# Nanobody design against an Endozoicomonas DUF29 protein

The target was a DUF29 domain-containing protein from Endozoicomonas.

Target sequence (possibly a single domain of the protein): MKDLYETDYYRWVEQQKEYLTNRQFDQLDVDNLIGEIDDMGSELDTLESRLTTLLLHLLKYDYQVRILNPILPEPYNCRDWMATIDRTRIAIRKLLKKRPHLKSMLNISMNEAYPDGKLLAIKEMNRYVMKHQQLDEHSFPEICPWTFDQVMEEDWLPSSY

Starting nanobody (numbered sequentially, not by an antibody scheme): QVQLVESGGGLVQAGDSLRLSCAASGLTISTYYLGWFRQAPGREREFVASIDLDGSRTYGTDSVKGRFAISRDNAKNTMYLQMNSLKPEDTAVYYCAAVRLEADGKIKLYWGQGTQVTVSS

The predicted pose of the binder on its target:
Amino acid sequence: MKDLYETDYYRWVEQQKEYLTNRQFDQLDVDNLIGEIDDMGSELDTLESRLTTLLLHLLKYDYQVRILNPILPEPYNCRDWMATIDRTRIAIRKLLKKRPHLKSMLNISMNEAYPDGKLLAIKEMNRYVMKHQQLDEHSFPEICPWTFDQVMEEDWLPSSY
Amino acid sequence: QVQLVESGGGLVQAGDSLRLSCAASGLTISTYYLGWFRQAPGREREFVASIDLDGSRTYGTDSVKGRFAISRDNAKNTMYLQMNSLKPEDTAVYYCAAVRLEADGKIKLYWGQGTQVTVSS
């Protein structure tokens, strides 16, 4: 039975689900089930961390394109930030494919990620801005201005201007 | 201490003109790129117009093209926004901004305090 967990994970999952559905508790692979439950907790933390990174870069992109680029002599093209956004979207999609149960936690994870993403966006943009009038908590919305579906939309970026 | 101070805002009727001024102290605007932004209640701050170091190029957002003109007077350390044919949708707080890219790749960025422009129909 441990061999099924290692050799055919999908069949193992369906088998454990059948045992639970039929209340065949003596048949459960308890050790591997506990390991899967631990992994789910760790991957919820990973989802929040990925959303923090995603929101951080979307906020920096928005400020750069809407505020700084129109007045700068050579606008920053945001190439590195866009690459990070793309990779982070892929990582989140892969995580949700592996762990579909995290889909019920998306709104909570966005709400947990946004304050940290905002704080980091302020801090990182302020590395470019040397003096007075640095960004602060009023430079970005208090509440996340985007939904999970918006931030995960392929090729979507804030500031369509 | 660096300061940008806007003036010239007020309440006007649709079709009227206003001239905004932004006087700088503690910095010399001749080495800065200059711009005007505006923010209506409940909306994000948006770009209006900008002007390069010597005034040879100006840029304006589409909604103000042909109506608004940015200018600079380096000798007076002041920039201006001439706003003609004002519309109710131009109602906002207007901010001047000065930006310079430093040799180490960092940005000096300064904002004014804002001046209210209200256009009634």
């Amino acid at each position: 039975m441990k061999d099924l967990y290692e050799t055919d994970y999908y069949r193992w999952v369906e088998q454990q689900k059948e045992y639970l559905t039929n209340r065949q508790f003596d048949q459960l692979d308890v050790d591997n089930l506990i390991g899967e439950i631990d992994d789910m907790g760790s991957e919820l933390d990973t989802l929040e961390s990925r959303l923090t990174t995603l929101l951080l870069h979307l906020l920096k992109y928005d400020y750069q394109v809407r505020i700084l680029n129109p007045i700068l002599p050579e606008p920053y093209n945001c190439r590195d930030w866009m690459a990070t956004i793309d990779r982070t979207r892929i990582a989140i999609r892969k995580l949700l494919k592996k762990r579909p149960h995290l889909k019920s936690m998306l709104n909570i994870s966005m709400n947990e990620a946004y304050p940290d993403g905002k704080l980091l966006a302020i801090k990182e943009m302020n590395r470019y801005v040397m003096k007075h009038q640095q960004l602060d908590e009023h430079s970005f919305p208090e509440i996340c201005p985007w939904t999970f579906d918006q931030v995960m939309e392929e090729d979507w970026l804030p500031s369509s201007y | 201490q660096v300061q940008l101070v806007e003036s010239g805002g007020g309440l006007v009727q649709a079709g009227d003109s206003l001239r905004l001024s932004c006087a700088a102290s503690g910095l010399t605007i001749s080495t800065y790129y200059l711009g005007w932004f505006r923010q209506a209640p409940g909306r994000e701050r948006e770009f209006v117009a900008s002007i390069d170091l010597d005034g040879s190029r100006t840029y304006g957002t589409d909604s103000v093209k042909g109506r608004f003109a940015i200018s600079r007077d380096n000798a007076k350390n002041t920039m201006y926004l001439q706003m003609n044919s004002l519309k109710p949708e131009d109602t906002a707080v207007y901010y001047c901004a000065a930006v310079r890219l430093e040799a180490d790749g960092k940005i000096k960025l300064y904002w004014g305090q804002g001046t209210q422009v209200t256009v009634s129909s």

All structures and binding outcomes described here were computed, and none was measured.

## CDR3 beside the target's I71 and M130

The first variant carried V99L in the nanobody's CDR3, where valine packed against the target's I71 and L72. Computed binding went up. Leucine kept both partners, although the binder's S50 lost its packing on I71 and its I107 lost contact with L72. The extra carbon probably let the side chain fill the space against these aliphatic target residues more fully. This variant became the parent, the best design so far and the basis for the next substitution.

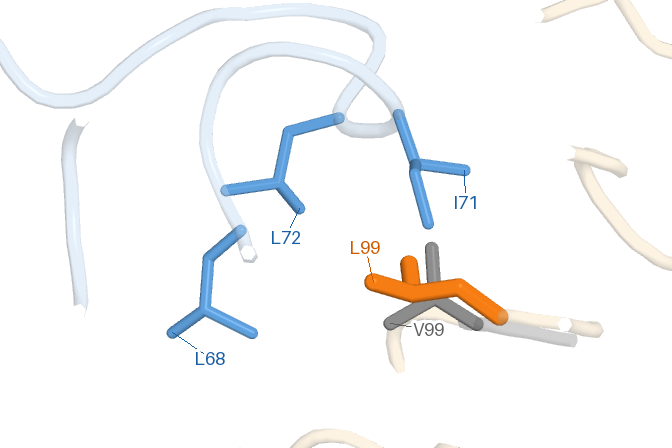
V99L beside target residues L68, I71 and L72, with the old side chain in gray, the new one in orange and the target's residues in blue. Each close-up shows one of several predicted models, with close polar atoms joined by dashes; the text follows the consensus of the predictions, so the two can differ.

L109F changed a CDR3 leucine that only grazed the target's Y63, L68, I71 and Q133. Predicted binding was essentially unchanged, and the parent was kept. Phenylalanine packed on the target's I67 and I71, and the binder's I107 gained contact with V129. The binder's E44 also came close to the target's D62, a pairing of like charges that may have offset the added packing.

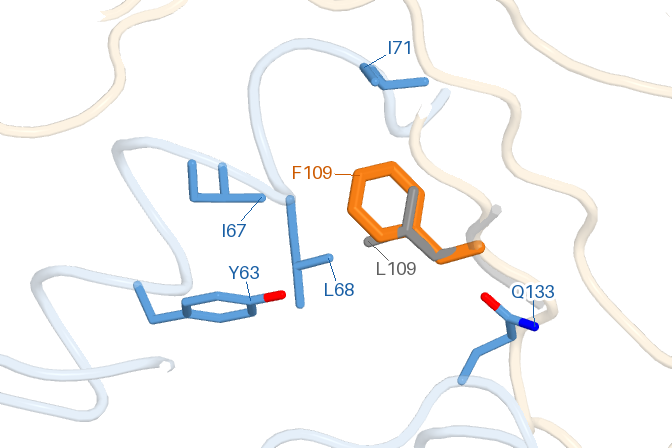
L109F with target residues Y63, I67, L68, I71 and Q133.

The same lightly touching leucine was next replaced with tryptophan, in L109W. The result was a large predicted loss, and the variant could not be placed on the target with confidence. Since phenylalanine had been tolerated, the larger double ring may have exceeded the room available beside the target's helical residues.

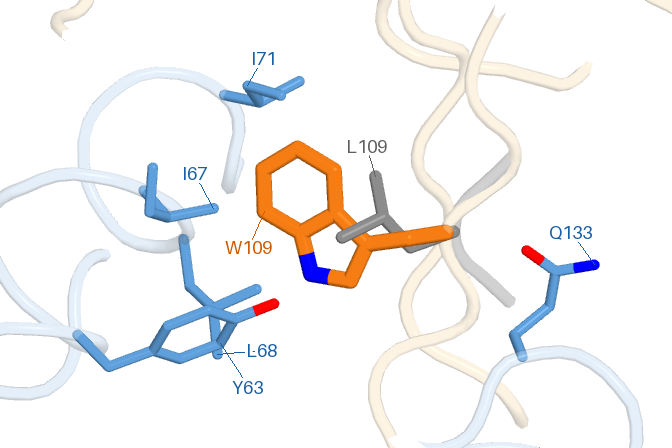
L109W overlaid on the parent's pose, near target residues Y63, I67, L68, I71 and Q133.

K108L removed a positive charge from CDR3, at a lysine that lay against the target's M130. The substitution was computed to be neutral and was not carried forward. Leucine touched both M130 and H132 of the target. It apparently stood in for the hydrocarbon stem of lysine, and neither losing the charge nor adding hydrophobic surface offered a clear advantage.

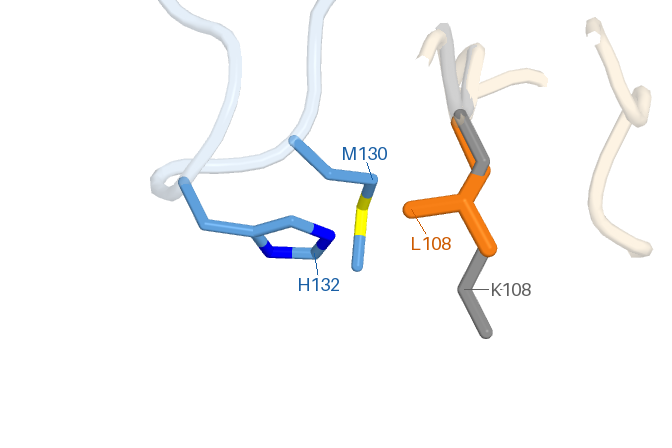
K108L next to target residues M130 and H132.

## The CDRs around the target's I67 to P73 and Q133

In CDR2, S50E replaced a serine that hydrogen-bonded to the backbone of the target's P70. This was predicted to weaken binding severely, and no reliable pose emerged. A serine hydroxyl can donate a hydrogen bond to a backbone carbonyl, which a charged glutamate cannot do. The longer side chain would probably also have crowded a largely nonpolar spot with an unpaired charge.

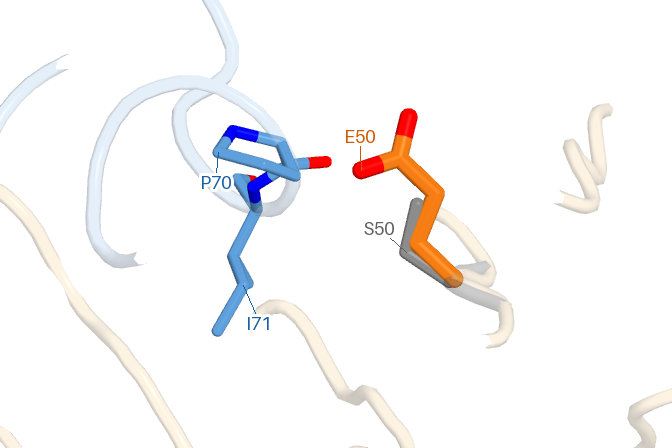
S50E superimposed on the parent's pose, with target residues P70 and I71.

L99Q put a polar amide in place of the CDR3 leucine packed against the target's I71 and L72. Computed binding fell sharply, leaving the position of the nanobody uncertain. Glutamine is close to leucine in size, so polarity was the likelier problem. An amide pressed against aliphatic side chains gives up water without finding hydrogen-bond partners to replace it.

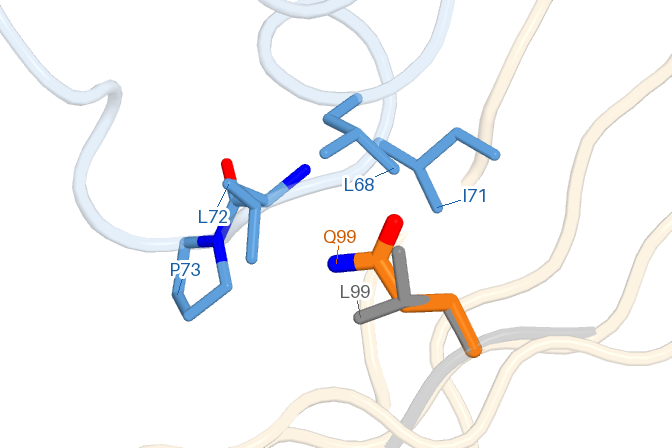
L99Q laid onto the parent's pose, among target residues L68, I71, L72 and P73.

Near the end of CDR3, Y110H exchanged a tyrosine resting on the target's Q133 for a smaller ring. Computed binding held about level, so tyrosine stayed. Histidine still packed on Q133, and the binder's framework residue F47 picked up the target's Y161. Either ring seemed able to supply the modest contact made at this position.

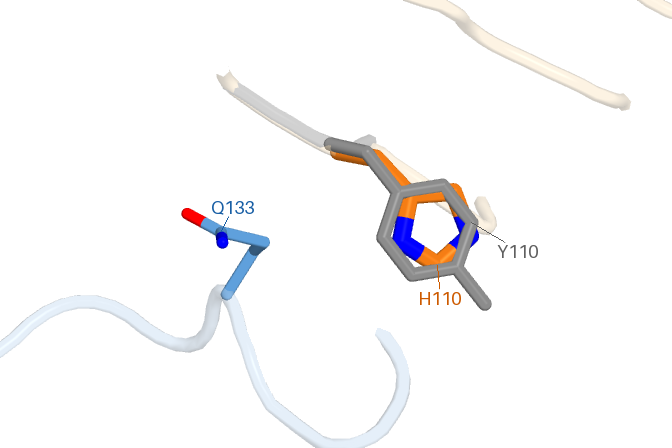
Y110H beside the target's Q133.

Y33W enlarged the CDR1 tyrosine that packed on the target's P73. The substitution was computed to be strongly unfavorable. Tryptophan nevertheless still packed on P73, so the contacts did not explain the loss. Aromatic rings often stack well on proline, but the shape of the ring or the tyrosine hydroxyl may have mattered here.

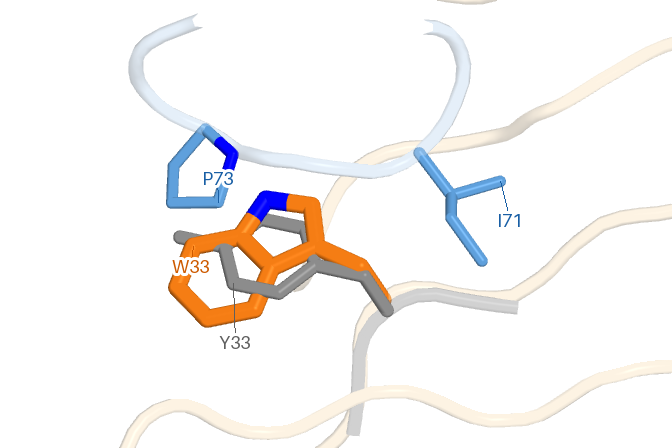
Y33W with target residues I71 and P73.

With L99M, the CDR3 leucine on the target's I71 and L72 became an unbranched hydrophobic residue. Computed binding went down, and leucine was retained. Methionine kept both contacts and also reached the target's L68, so touching more of the target did not amount to a better fit. Its flexible chain may have cost more to hold in place. Taken with valine and glutamine, this suggested a preference for the length, branching and nonpolar character of leucine together.

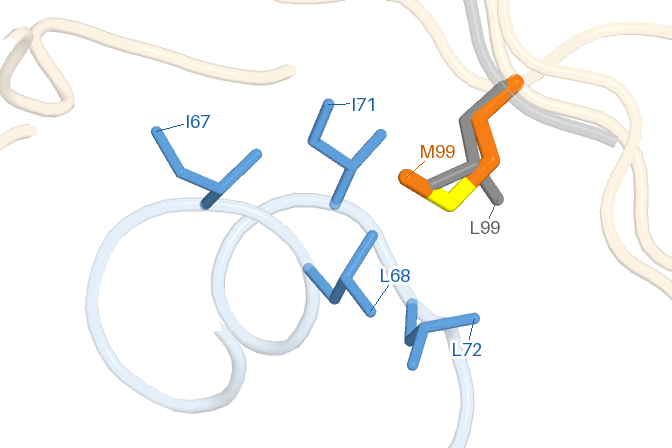
L99M among target residues I67, L68, I71 and L72.

Y33L tested an aliphatic side chain in place of the CDR1 tyrosine on the target's P73. A large predicted loss followed, with no dependable model of the complex. Leucine lacks a flat face to lay against proline. Because tryptophan had also fared badly, the position appeared to need something more particular to tyrosine than hydrophobicity or an aromatic ring alone.

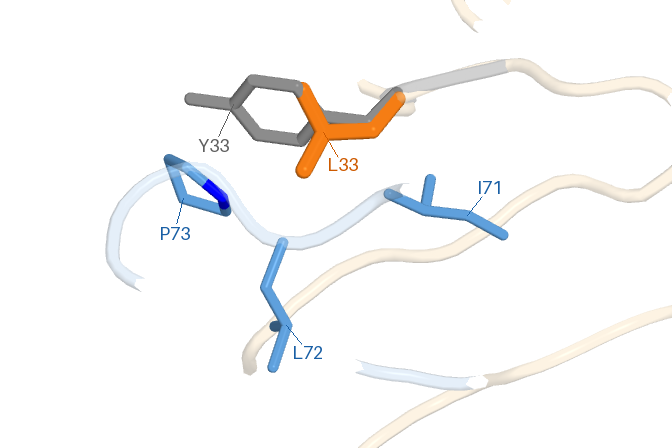
Y33L overlaid on the parent's pose, near target residues I71, L72 and P73.

L109D introduced a negative charge where the binder's leucine lightly brushed the target's Y63, L68, I71 and Q133. Predicted binding dropped steeply, and the binding mode became uncertain. These surroundings were mostly nonpolar and offered no obvious positive partner, so a carboxylate was probably costly to shield from water.

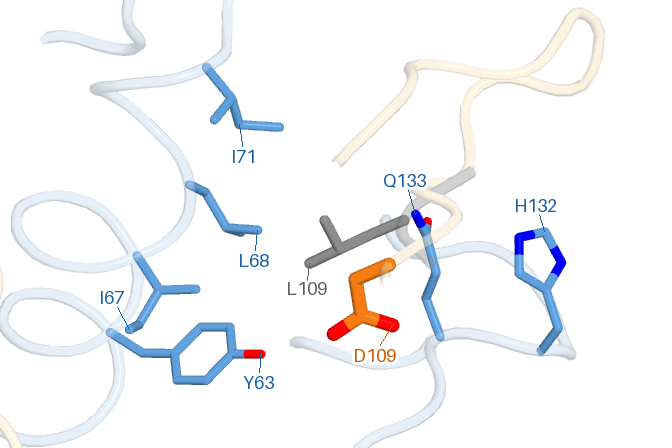
L109D with target residues Y63, I67, L68, I71, H132 and Q133.

At the base of CDR3, A97V enlarged an alanine that made only marginal contact with the target's I71. There was no appreciable predicted gain or loss, and the parent stood. Valine did pack on I71. The binder's L99 already lay against that residue, which may have left little to gain from covering it further.

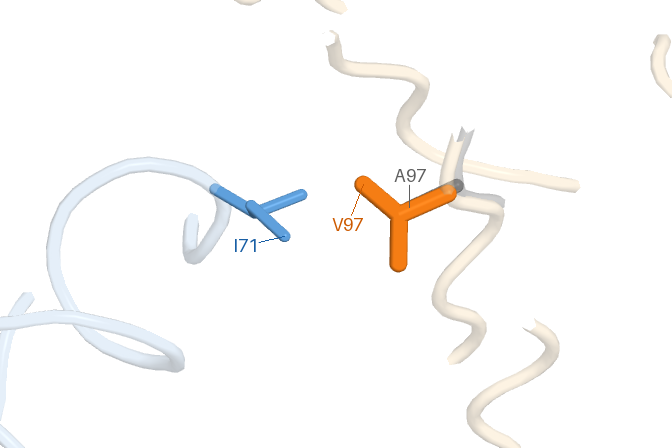
A97V next to the target's I71.

## CDR3 along the target's R127 to Q133 and the nearby helical face

E102Y replaced a CDR3 glutamate that had no lasting contact with the target. This substitution was predicted to strengthen binding, and the variant became the new parent, carrying V99L as well. Tyrosine packed on the target's M130, and the binder's I107 gained packing on V129, while its E44 moved near the like-charged D62. Aromatic rings pair well with methionine, so the benefit plausibly came from turning an idle position into a packing contact. The I107 and E44 changes had also appeared with the neutral L109F, making them a less likely explanation.

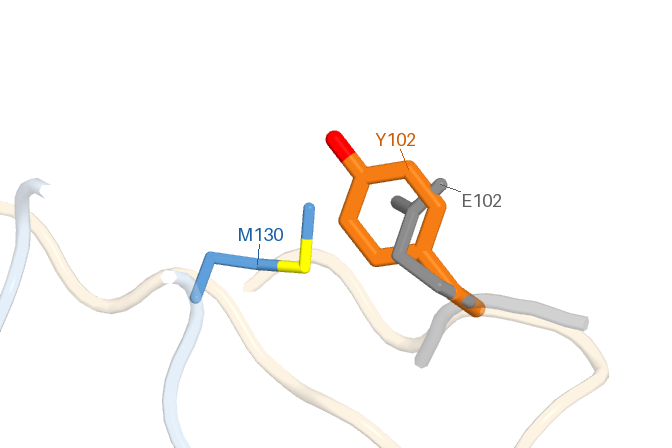
E102Y beside the target's M130.

L109S put a small polar residue in place of the binder's leucine, which in this parent skimmed the target's Y63, I67, L68, I71 and Q133. It was computed to be highly unfavorable and yielded no trustworthy pose. Serine is uncharged, so the earlier result with aspartate was probably not due to charge alone. Both substitutions removed nonpolar bulk that may have filled space at the interface or supported the CDR3 loop.

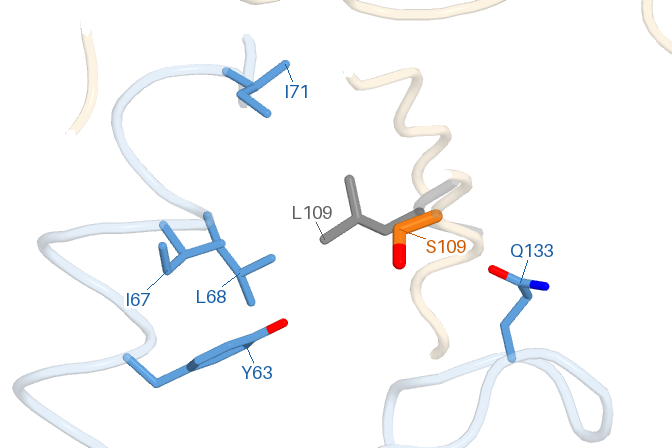
L109S superimposed on the parent's pose, with target residues Y63, I67, L68, I71 and Q133.

K106V shortened a CDR3 lysine that packed on the target's Y128 and M130. The outcome was a predicted loss, and lysine was kept. Valine held on to M130 but no longer reached Y128. The long stem of lysine seemed useful for spanning the two, although the loss of its charge could also have contributed.

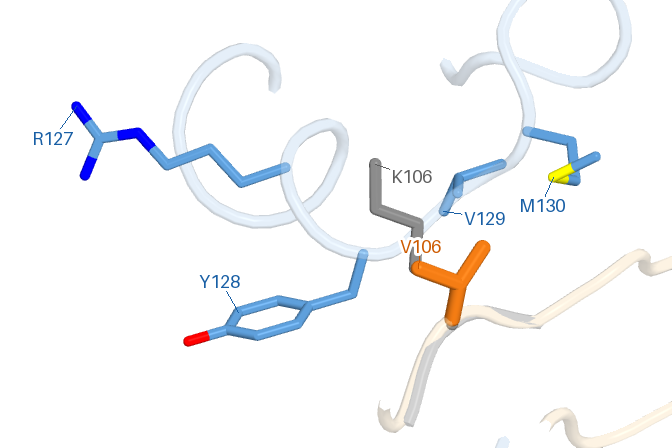
K106V alongside target residues R127, Y128, V129 and M130.

K108D reversed the charge of a CDR3 lysine that, in this parent, packed on the target's M130 and H132 and hydrogen-bonded to H132. Computed binding rose, and the substitution joined V99L and E102Y in the parent. Aspartate hydrogen-bonded to the backbone of the target's H132 and Q133 and to the H132 side chain, and it packed on both residues. It gave up M130, and the binder's L101 lost contact with the target's L72. A short carboxylate is well suited to accepting hydrogen bonds from the exposed backbone amides of a loop. Leucine here had been neutral in an earlier parent, which pointed to these new bonds, more than the removal of lysine, as the likely source of the gain.

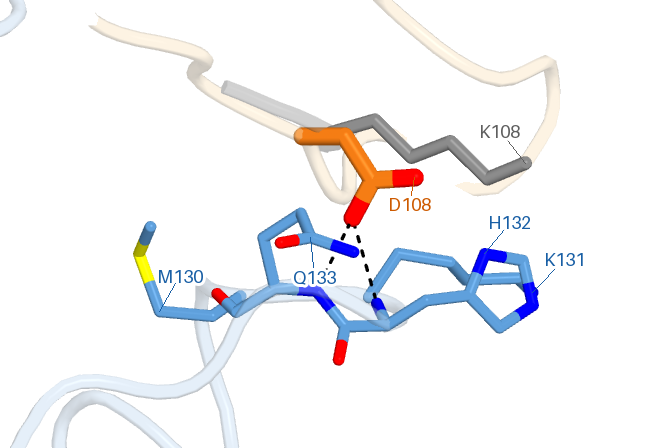
K108D with target residues M130, K131, H132 and Q133.

L109G removed the side chain of the binder's leucine, and with it the light contacts to the target's Y63, I67, L68, I71 and Q133. This was predicted to weaken binding greatly, so the parent was retained. The nanobody shifted on the target, and glycine only grazed H132 and Q133. The binder's L99 lost the target's L72, K106 lost Y128, and Y110 lost Q133. Such scattered losses suggested that L109 helped hold CDR3 in position despite touching the target so lightly.

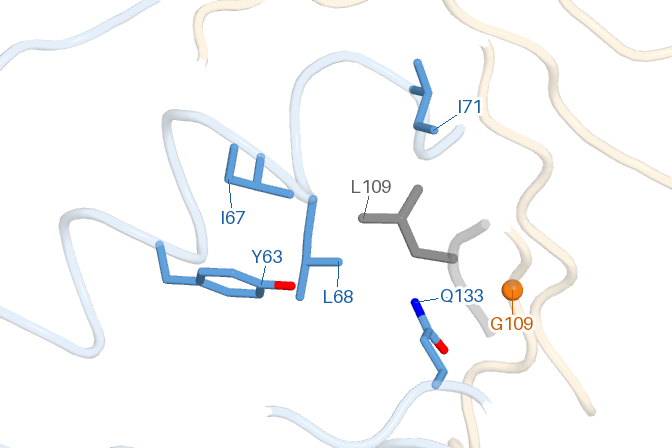
L109G near target residues Y63, I67, L68, I71 and Q133.

## The whole interface

The best design combined V99L, E102Y and K108D. It showed a large predicted gain over the starting nanobody, and its interface was modelled with confidence.

Final sequence: QVQLVESGGGLVQAGDSLRLSCAASGLTISTYYLGWFRQAPGREREFVASIDLDGSRTYGTDSVKGRFAISRDNAKNTMYLQMNSLKPEDTAVYYCAALRLYADGKIDLYWGQGTQVTVSS

In this model the binder's Y102 lay against the target's K131 and H132 instead of M130. The binder's D104 formed a salt bridge with K131, and its I107 made backbone-to-backbone hydrogen bonds with V129 and K131.

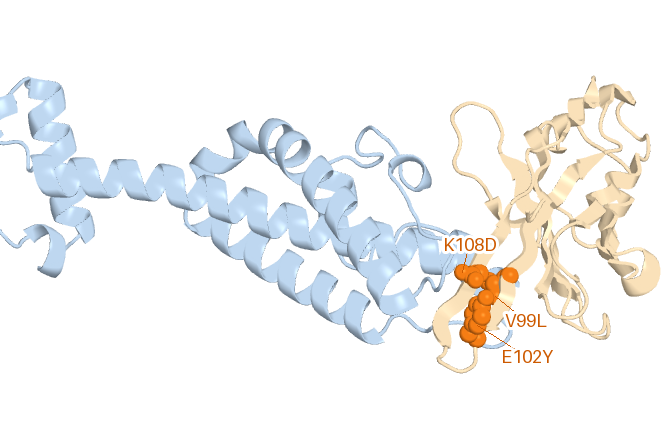
The whole final complex, with the target in pale blue, the binder in pale orange and the side chains that differ from the start as orange spheres.

## What the target wants from a binder

On the target's I67 to P73 stretch, the predictions favored closely fitted, mostly nonpolar contacts. Binder position 99 did best with leucine against I71 and L72, ahead of valine and methionine and far ahead of glutamine. Position 33 favored tyrosine on P73 over both tryptophan and leucine, and position 50 favored serine over glutamate at the P70 backbone. Position 109 accepted leucine or phenylalanine, while tryptophan, aspartate, serine and glycine each brought a large predicted loss. The binder's framework residues F37, F47 and W111 also packed on this stretch, and E44 paired with the target's R66, but none of these was varied.

Along the target's R127 to Q133, the predictions favored a mix of packing and hydrogen bonds: tyrosine at binder position 102, the long lysine at 106, and aspartate at 108 to engage the H132 and Q133 backbone. Valine at 97, leucine at 108 and histidine at 110 were tolerated without computed benefit. Overall, the predictions argued against placing polar or charged side chains on the nonpolar patch, assuming that more contacts mean a better fit, or trimming a hydrophobic residue merely because it makes little direct contact.